Fitting an antibody to a helical patch on a Psychromonas protein

How can an antibody cover oily side chains without stranding the polar groups beside them? That is the problem posed by this site on the DUF2799 domain-containing protein from Psychromonas, where a helix and an adjoining loop mix aliphatic and aromatic residues with amides and charges.

Target sequence: MIKFYFILPFTLFLFACASTSSQTDTFIASSDWQALGTYDGSEGLPEKSQSTLQELSNRSNGGEVDYKKYQDSYLAAVTIYCKPTNANMLALLGKPYLHACDRFPNGLFFYQDYINALRNNSSR

Starting antibody Fv: VH: QVHLEESGGGLVKPGGSLRLSCVASGFTFSNYIMSWIRQAPGKGLEWLSYILSDGGYTSNADSMKGRFTISRDNARSSLYLQVHSLRVEDTAVYYCARLARDDDGDGPFFDHWGQGTLVTVSS VL: QSALTQPPSASGTPGQRVTISCSGSSSNILGSQVHWYQQLPGTAPKLLIYSDNKRPSGVPDRFSGSRSGTSASLAISGLRSEDEADYYCAAHEGDNPYPVFGTGTKVTVL

Here is the predicted structure of the unmutated complex.
């Protein structure tokens, strides 16, 4: 009497501690400067300098830094982040604003809209 | 019918102080970002500062650092520029101006200006 | 020294077309809209053109603006004696949250 147990190996990859730090560390470790720039811009984080990227690479894999690829992808992503309607959304979600939009002509109005929306939410 | 009227200029000695004022009418002052701009005699325009509609944030030119303070009183529809440690090169007409953006959200530009108030710094 | 350069003067006779250049760079005009201010003698500046080519209410359609590459231009068609004034361009500079004004152009009507 032979019982065939089909044991499905359920390999849970629990190594993905998905923090902001962990995700950016992965991009740096793989020298994926486009992904890092897109992430930083999409999150409204300050643009990293070339020396900062070189320092981060040196502490990781020591790969060559492609600053133009980082900067171009950052600019594309932060342009979308700085659309005027996102100021109200940031305030509604209680997310901090780190002045990433100051580089644009509309940056002062973006911050004005963010502050106004925060105050409206707080007074409720 | 937007109107901005500056006052508080005059003759002052080097190292002196002045408080410039701008009274607004014809619009809801508390909804607008306001600015100071100056023009030395025979020279071009120089931006000095912005102040947000609630007064909670300011942005200043490097030339103002530590010497000029922008403020506002929305209950009085008034904008102020406190100037300290005045120098001869601060001699100018000082304008208050209202910031605007277009319907697409693009700007900033100054859509209304006051007549200016003259500050003369002379020993 | 301003990053936006204008000719110091321009002139024309009544009815002529006068153009005023505003020369900038990749750090301003290329990535920013250009605005124009008119300053009549002894008066405050006023907004003449905004967002490259838009006119505020009350500004005649003989005033027009354009932007191409790192340069902008203001044109005055059908020049009139009341157009004798100083003209300033303005644009956003780099990552600064404030405008830079051009060097200014004095228009003389002959």
């Amino acid at each position: 009497m032979i019982k065939f147990y089909f044991i499905l190996p359920f390999t849970l990859f629990l190594f993905a501690c998905a923090s902001t730090s962990s995700q950016t560390d992965t991009f740096i470790a793989s020298s994926d400067w486009q992904a890092l720039g897109t992430y930083d811009g999409s999150e409204g984080l300050p643009e990293k300098s070339q020396s900062t990227l070189q320092e981060l690479s040196n502490r990781s894999n020591g790969g060559e830094v492609d600053y133009k690829k980082y900067q171009d992808s950052y600019l594309a992503a932060v342009t979308i982040y700085c659309k005027p309607t996102n100021a109200n959304m940031l305030a509604l979600l209680g997310k901090p604003y780190l002045h990433a939009c100051d580089r644009f002509p509309n940056g002062l109005f973006f911050y004005q809209d963010y502050i106004n929306a925060l105050r409206n939410n707080s007074s409720r | 019918q937007v109107h901005l009227e500056e006052s508080g200029g005059g003759l002052v000695k080097p190292g002196g102080s002045l408080r410039l004022s701008c009274v607004a009418s014809g619009f809801t002052f508390s909804n607008y970002i306001m600015s100071w701009i100056r023009q030395a005699p025979g020279k071009g325009l120089e931006w000095l500062s912005y102040i947000l509609s609630d007064g909670g944030y300011t942005s200043n030119a490097d030339s103002m650092k530590g010497r000029f303070t922008i403020s506002r009183d929305n209950a009085r529809s008034s904008l102020y520029l406190q100037v300290h440690s005045l120098r001869v090169e601060d001699t100018a007409v000082y304008y208050c101006a209202r910031l605007a953006r277009d319907d697409d959200g693009d700007g900033p530009f100054f859509d209304h200006w006051g007549q200016g108030t003259l500050v003369t710094v002379s020993s | 020294q301003s990053a936006l350069t204008q000719p110091p003067s321009a002139s024309g006779t009544p009815g002529q077309r006068v153009t005023i250049s505003c020369s900038g760079s990749s750090s301003n005009i290329l990535g920013s809209q250009v605005h124009w201010y008119q300053q009549l003698p002894g008066t405050a500046p006023k907004l003449l053109i905004y967002s490259d080519n838009k006119r505020p209410s009350g500004v005649p359609d003989r005033f027009s603006g354009s932007r191409s590459g790192t340069s902008a231009s203001l044109a005055i068609s059908g020049l009139r004696s009341e157009d004798e004034a100083d003209y300033y361009c303005a644009a956003h500079e780099g990552d600064n949250p404030y405008p830079v004004f051009g060097t200014g152009t004095k228009v003389t009507v002959l």

Numbering runs sequentially along each chain. All structures and outcomes come from computation, with nothing measured at the bench. Each step mutates the parent, meaning the best design so far, and is compared with it.

Problem 1. What happens on changing heavy-chain isoleucine 33 to tyrosine, in CDR-H1?

Solution. Predicted affinity falls sharply, and the parent stays. The isoleucine nestles against target Leu108, Phe109 and Gln112, whereas the mutant cannot be placed reliably. A large phenol ring probably does not fit this space.

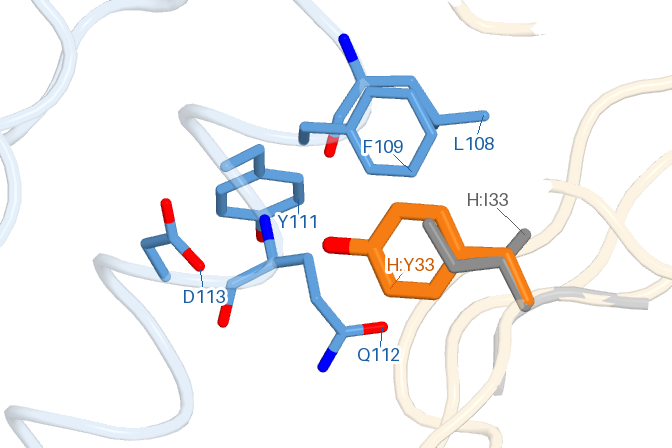
Heavy-chain isoleucine 33 to tyrosine is overlaid on the parent's pose, with the old side chain gray, the new one orange, and target residues including Leu108, Phe109 and Gln112 blue. These views use one predicted model apiece and draw its polar contacts as dashes; the text follows the consensus of the predictions, so the two can differ.

Problem 2. How does light-chain serine 32 to isoleucine, in CDR-L1, fare?

Solution. It is predicted to be neutral and is not kept. The serine only grazes target Pro105, and the isoleucine finds no lasting contact, while light-chain His92 leaves target Phe104. Extra hydrophobic surface seems to offer little without a partner.

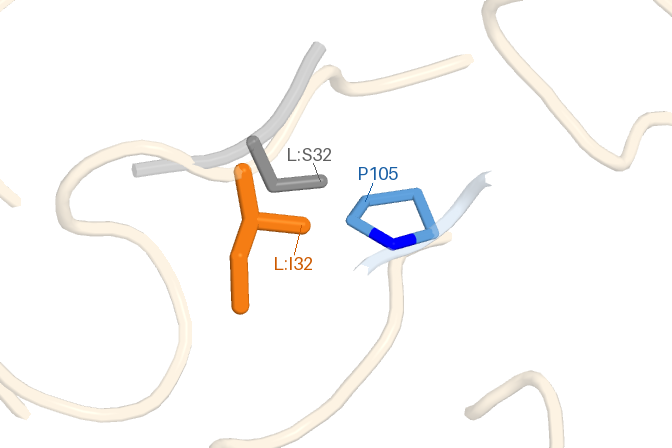
Light-chain serine 32 to isoleucine is shown with target Pro105.

Problem 3. What about heavy-chain serine 53 to threonine, in CDR-H2, together with heavy-chain arginine 101 to tyrosine, in CDR-H3?

Solution. The pair scores far below the parent and is dropped. The serine hydrogen-bonds to target Gln112, while the arginine lies against target Phe109 and forms a salt bridge with Asp113. No dependable complex emerges for the mutant. Lost charge or crowding by threonine's methyl group could be responsible.

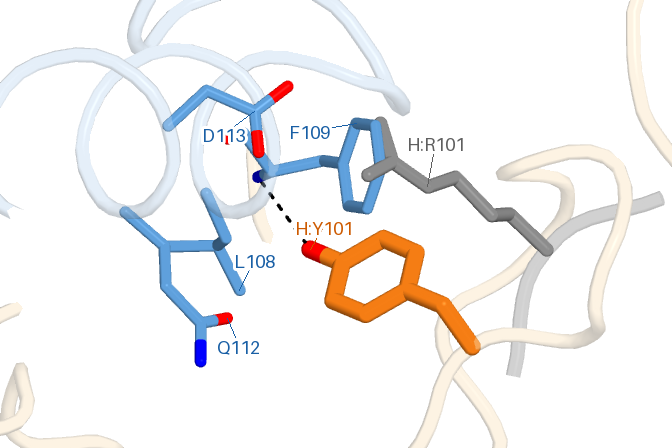
Heavy-chain arginine 101 to tyrosine appears with target Leu108, Phe109, Gln112 and Asp113.

Problem 4. What follows from heavy-chain alanine 100 to serine, in CDR-H3?

Solution. Predicted affinity rises, and this becomes the parent. Both side chains merely brush target Phe109, but light-chain Pro97 now settles against the target loop at Arg103, Phe104 and Pro105. The hydroxyl makes no hydrogen bond to the target, so its effect may be indirect.

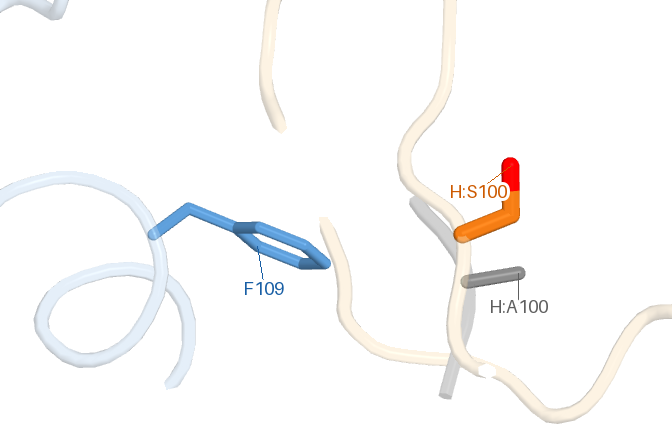
Heavy-chain alanine 100 to serine is shown beside target Phe109.

Problem 5. How does the design respond to heavy-chain leucine 99 to arginine, in CDR-H3, plus light-chain proline 97 to arginine, in CDR-L3?

Solution. The combination is predicted to be severely damaging and is discarded. The leucine lightly touches target Leu108 and Phe109, and the proline covers target Arg103 through Pro105. With both arginines, the binding geometry is uncertain. Long cations may suit neither an oily patch nor a neighboring arginine, but the effects cannot be separated.

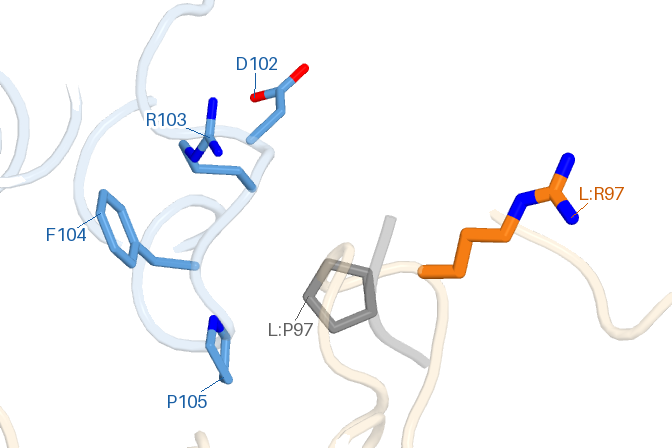
Light-chain proline 97 to arginine is overlaid on the parent's pose beside target Asp102 through Pro105.

Problem 6. Where does heavy-chain proline 108 to valine, in CDR-H3, rank?

Solution. It ranks far lower, so the proline stays. Its ring rests on target Pro105 and Phe109, and valine keeps only the latter. Light-chain Pro97 also loses the target loop, although other residues gain contacts with target Phe109 and Arg103. Since valine is also nonpolar, proline's constraint on loop shape may be what matters.

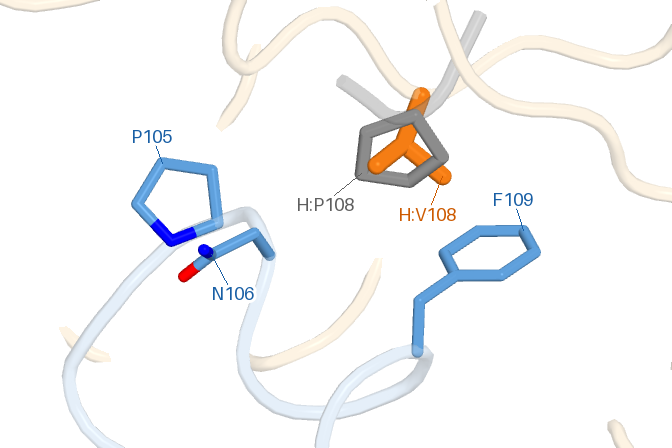
Heavy-chain proline 108 to valine appears with target Pro105, Asn106 and Phe109.

Problem 7. What comes of pairing heavy-chain leucine 99 to glycine with heavy-chain proline 108 to alanine?

Solution. Predicted affinity falls steeply, and neither is kept. Between them, the original residues reach target Pro105, Leu108 and Phe109, while the mutant has no trustworthy placement. Both mutations remove nonpolar surface and free the backbone, which plausibly loosens CDR-H3.

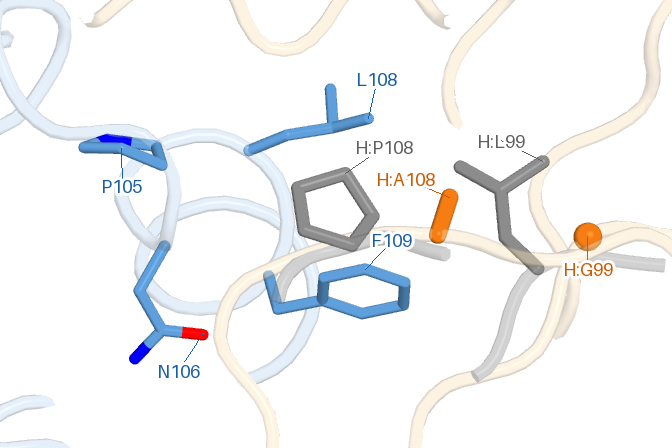
Heavy-chain leucine 99 to glycine and proline 108 to alanine are drawn with target Pro105, Asn106, Leu108 and Phe109.

Problem 8. What is the effect of heavy-chain aspartate 104 to tryptophan, in CDR-H3?

Solution. It is predicted to be strongly deleterious, and the parent stands. The aspartate only skims target Pro84, and tryptophan makes no stable contact, so local contacts do not explain the drop. Heavy-chain Leu52 loses target Leu108, and light-chain Pro97 loses target Arg103 and Phe104, suggesting a wider shift.

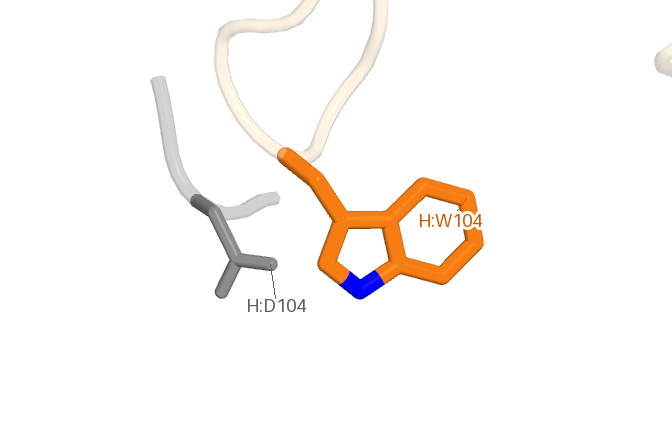
Heavy-chain aspartate 104 to tryptophan is shown with no target residue near enough to draw.

Problem 9. How does heavy-chain arginine 101 to asparagine compare with the parent?

Solution. It scores far below and is rejected. Arginine offers a long stem to target Phe109 and a positive tip to target Asp113, whereas the mutant yields no convincing complex. Short, neutral asparagine presumably cannot do both jobs.

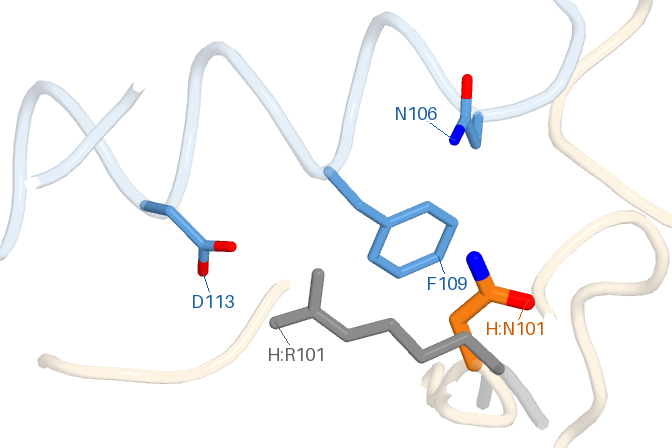
Heavy-chain arginine 101 to asparagine appears with target Asn106, Phe109 and Asp113.

Problem 10. What results from heavy-chain asparagine 31 to serine, in CDR-H1, with heavy-chain tyrosine 57 to glutamate, in CDR-H2?

Solution. The design ranks lower and is set aside. The asparagine's faint contact with target Gln112 disappears. The tyrosine leans on target Leu108 and Tyr111, while glutamate reaches only Tyr111, adding a hydrogen bond. On the target loop, light-chain His92 gains contacts as light-chain Pro97 loses them. A charge beside nonpolar surface may be costly, but either mutation could be the cause.

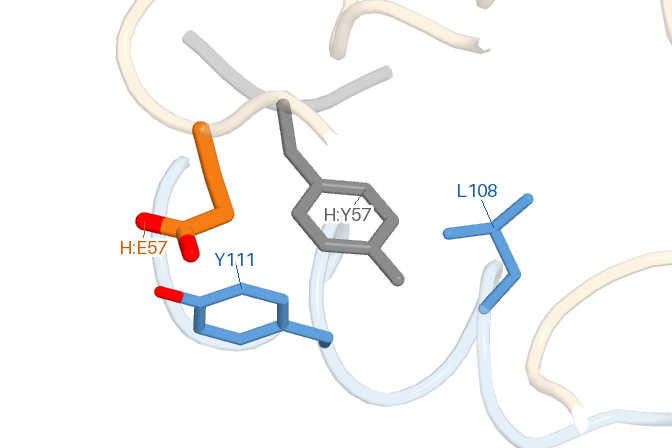
Heavy-chain tyrosine 57 to glutamate is shown with target Leu108 and Tyr111.

Problem 11. What does heavy-chain isoleucine 33 to threonine do?

Solution. Predicted affinity falls a long way, so isoleucine remains. Threonine keeps target Leu108 and hydrogen-bonds to Gln112, but gives up Phe109. Heavy-chain Ser53 loses its own bonds to target Gln112, and heavy-chain Pro108 leaves target Pro105. Taken with step 1, this suggests a need for a medium-sized, nonpolar side chain.

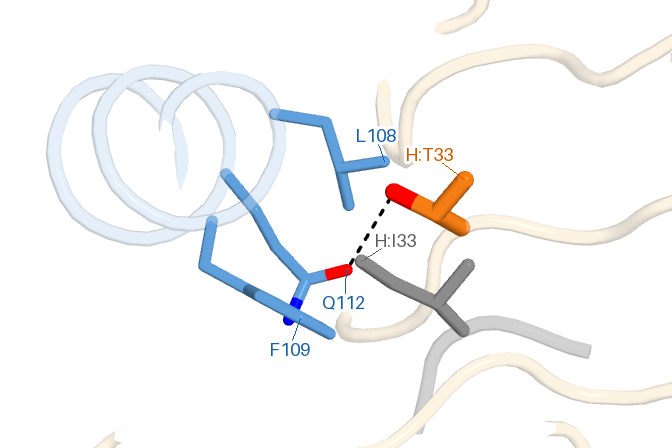
Heavy-chain isoleucine 33 to threonine appears with target Leu108, Phe109 and Gln112.

Problem 12. How do heavy-chain tyrosine 32 to serine, in CDR-H1, and light-chain proline 97 to lysine fare together?

Solution. They are predicted to be beneficial, and both carry forward. The serine, like the tyrosine, scarcely reaches target Gln112, and the lysine gives up proline's hold on the target loop. Elsewhere, heavy-chain Ser30 gains a backbone hydrogen bond with target Arg119, and heavy-chain Leu99 meets target Phe109. Heavy-chain Asp106 takes over target Pro105 from heavy-chain Pro108 and light-chain His92. The gain may reflect a resettled interface, and neither mutation can be credited alone.

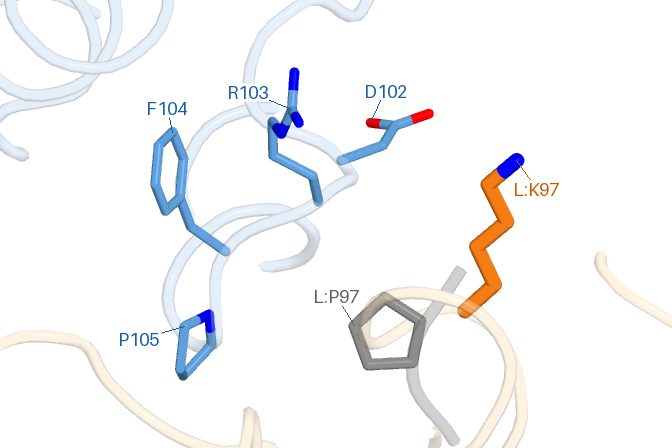
Light-chain proline 97 to lysine is drawn with target Asp102 through Pro105.

Problem 13. What happens with heavy-chain tyrosine 57 to threonine?

Solution. It scores above the parent and replaces it. Both side chains rest against target Tyr111, so the contacts leave the gain unexplained. A compact, uncharged residue appears to be enough here.

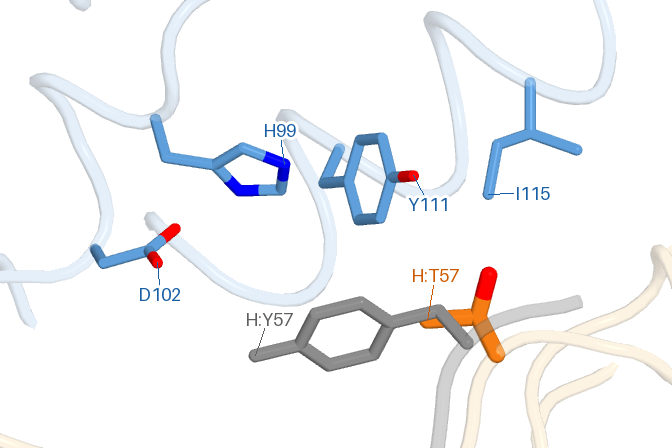
Heavy-chain tyrosine 57 to threonine appears with target His99, Asp102, Tyr111 and Ile115.

Problem 14. What about heavy-chain serine 32 to glutamine, in CDR-H1, with heavy-chain aspartate 54 to glutamate, in CDR-H2?

Solution. Predicted affinity falls, and the parent is retained. Glutamine loses serine's slight contact with target Gln112, while glutamate sits against target Ile115 as aspartate does. Heavy-chain Leu52 parts from target Leu108 and Ile115, and heavy-chain Leu99 from target Phe109. One or both longer side chains may disturb this hydrophobic packing.

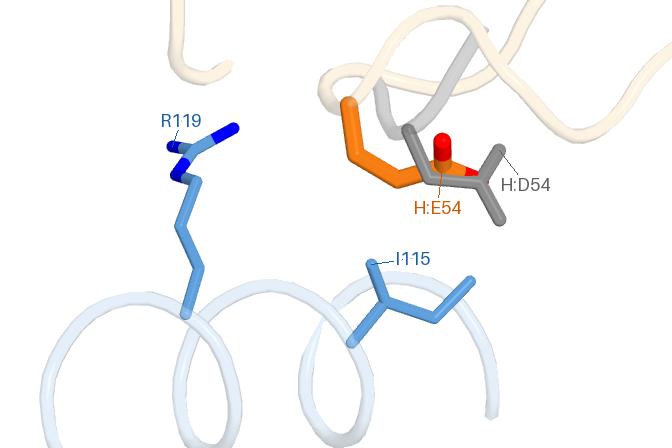
Heavy-chain aspartate 54 to glutamate is shown with target Ile115 and Arg119.

The best design overall comes from step 13. It carries heavy-chain tyrosine 32 to serine, tyrosine 57 to threonine and alanine 100 to serine, plus light-chain proline 97 to lysine. It ranks far higher than the start, and its interface is modelled with moderate confidence.

Final sequence: VH: QVHLEESGGGLVKPGGSLRLSCVASGFTFSNSIMSWIRQAPGKGLEWLSYILSDGGTTSNADSMKGRFTISRDNARSSLYLQVHSLRVEDTAVYYCARLSRDDDGDGPFFDHWGQGTLVTVSS VL: QSALTQPPSASGTPGQRVTISCSGSSSNILGSQVHWYQQLPGTAPKLLIYSDNKRPSGVPDRFSGSRSGTSASLAISGLRSEDEADYYCAAHEGDNKYPVFGTGTKVTVL

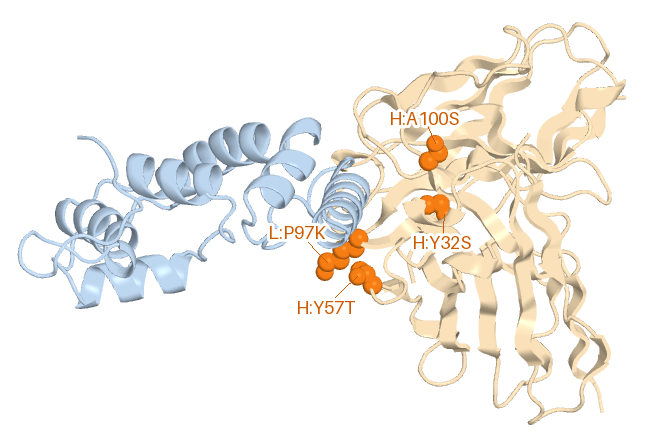
The final complex shows the target in pale blue and the antibody in pale orange, with side chains that differ from the start as orange spheres.

The predictions favor a close-fitting nonpolar center on the target helix. Heavy-chain Ile33 covers target Leu108 and Phe109, joined by heavy-chain Tyr50, Leu99 and Pro108, while heavy-chain Leu52 extends the packing to target Tyr111 and Ile115. A long cation, heavy-chain Arg101, serves both target Phe109 and Asp113.

Around that center, the modelled rim is polar. Heavy-chain Ser30, Asn31 and Ser53 share hydrogen bonds with target Gln112, Asn116 and Arg119, while heavy-chain Asp106 and Gly107 and light-chain Asn96 hold the target loop. Small hydroxyl-bearing residues are favored at heavy-chain positions 57 and 100, and heavy-chain Ser32 is supported in combination with light-chain Lys97. The predictions argue against a bulky ring or small polar residue at heavy-chain position 33, against replacing heavy-chain Arg101 or Pro108, and against tryptophan at heavy-chain position 104, even though it hardly meets the target.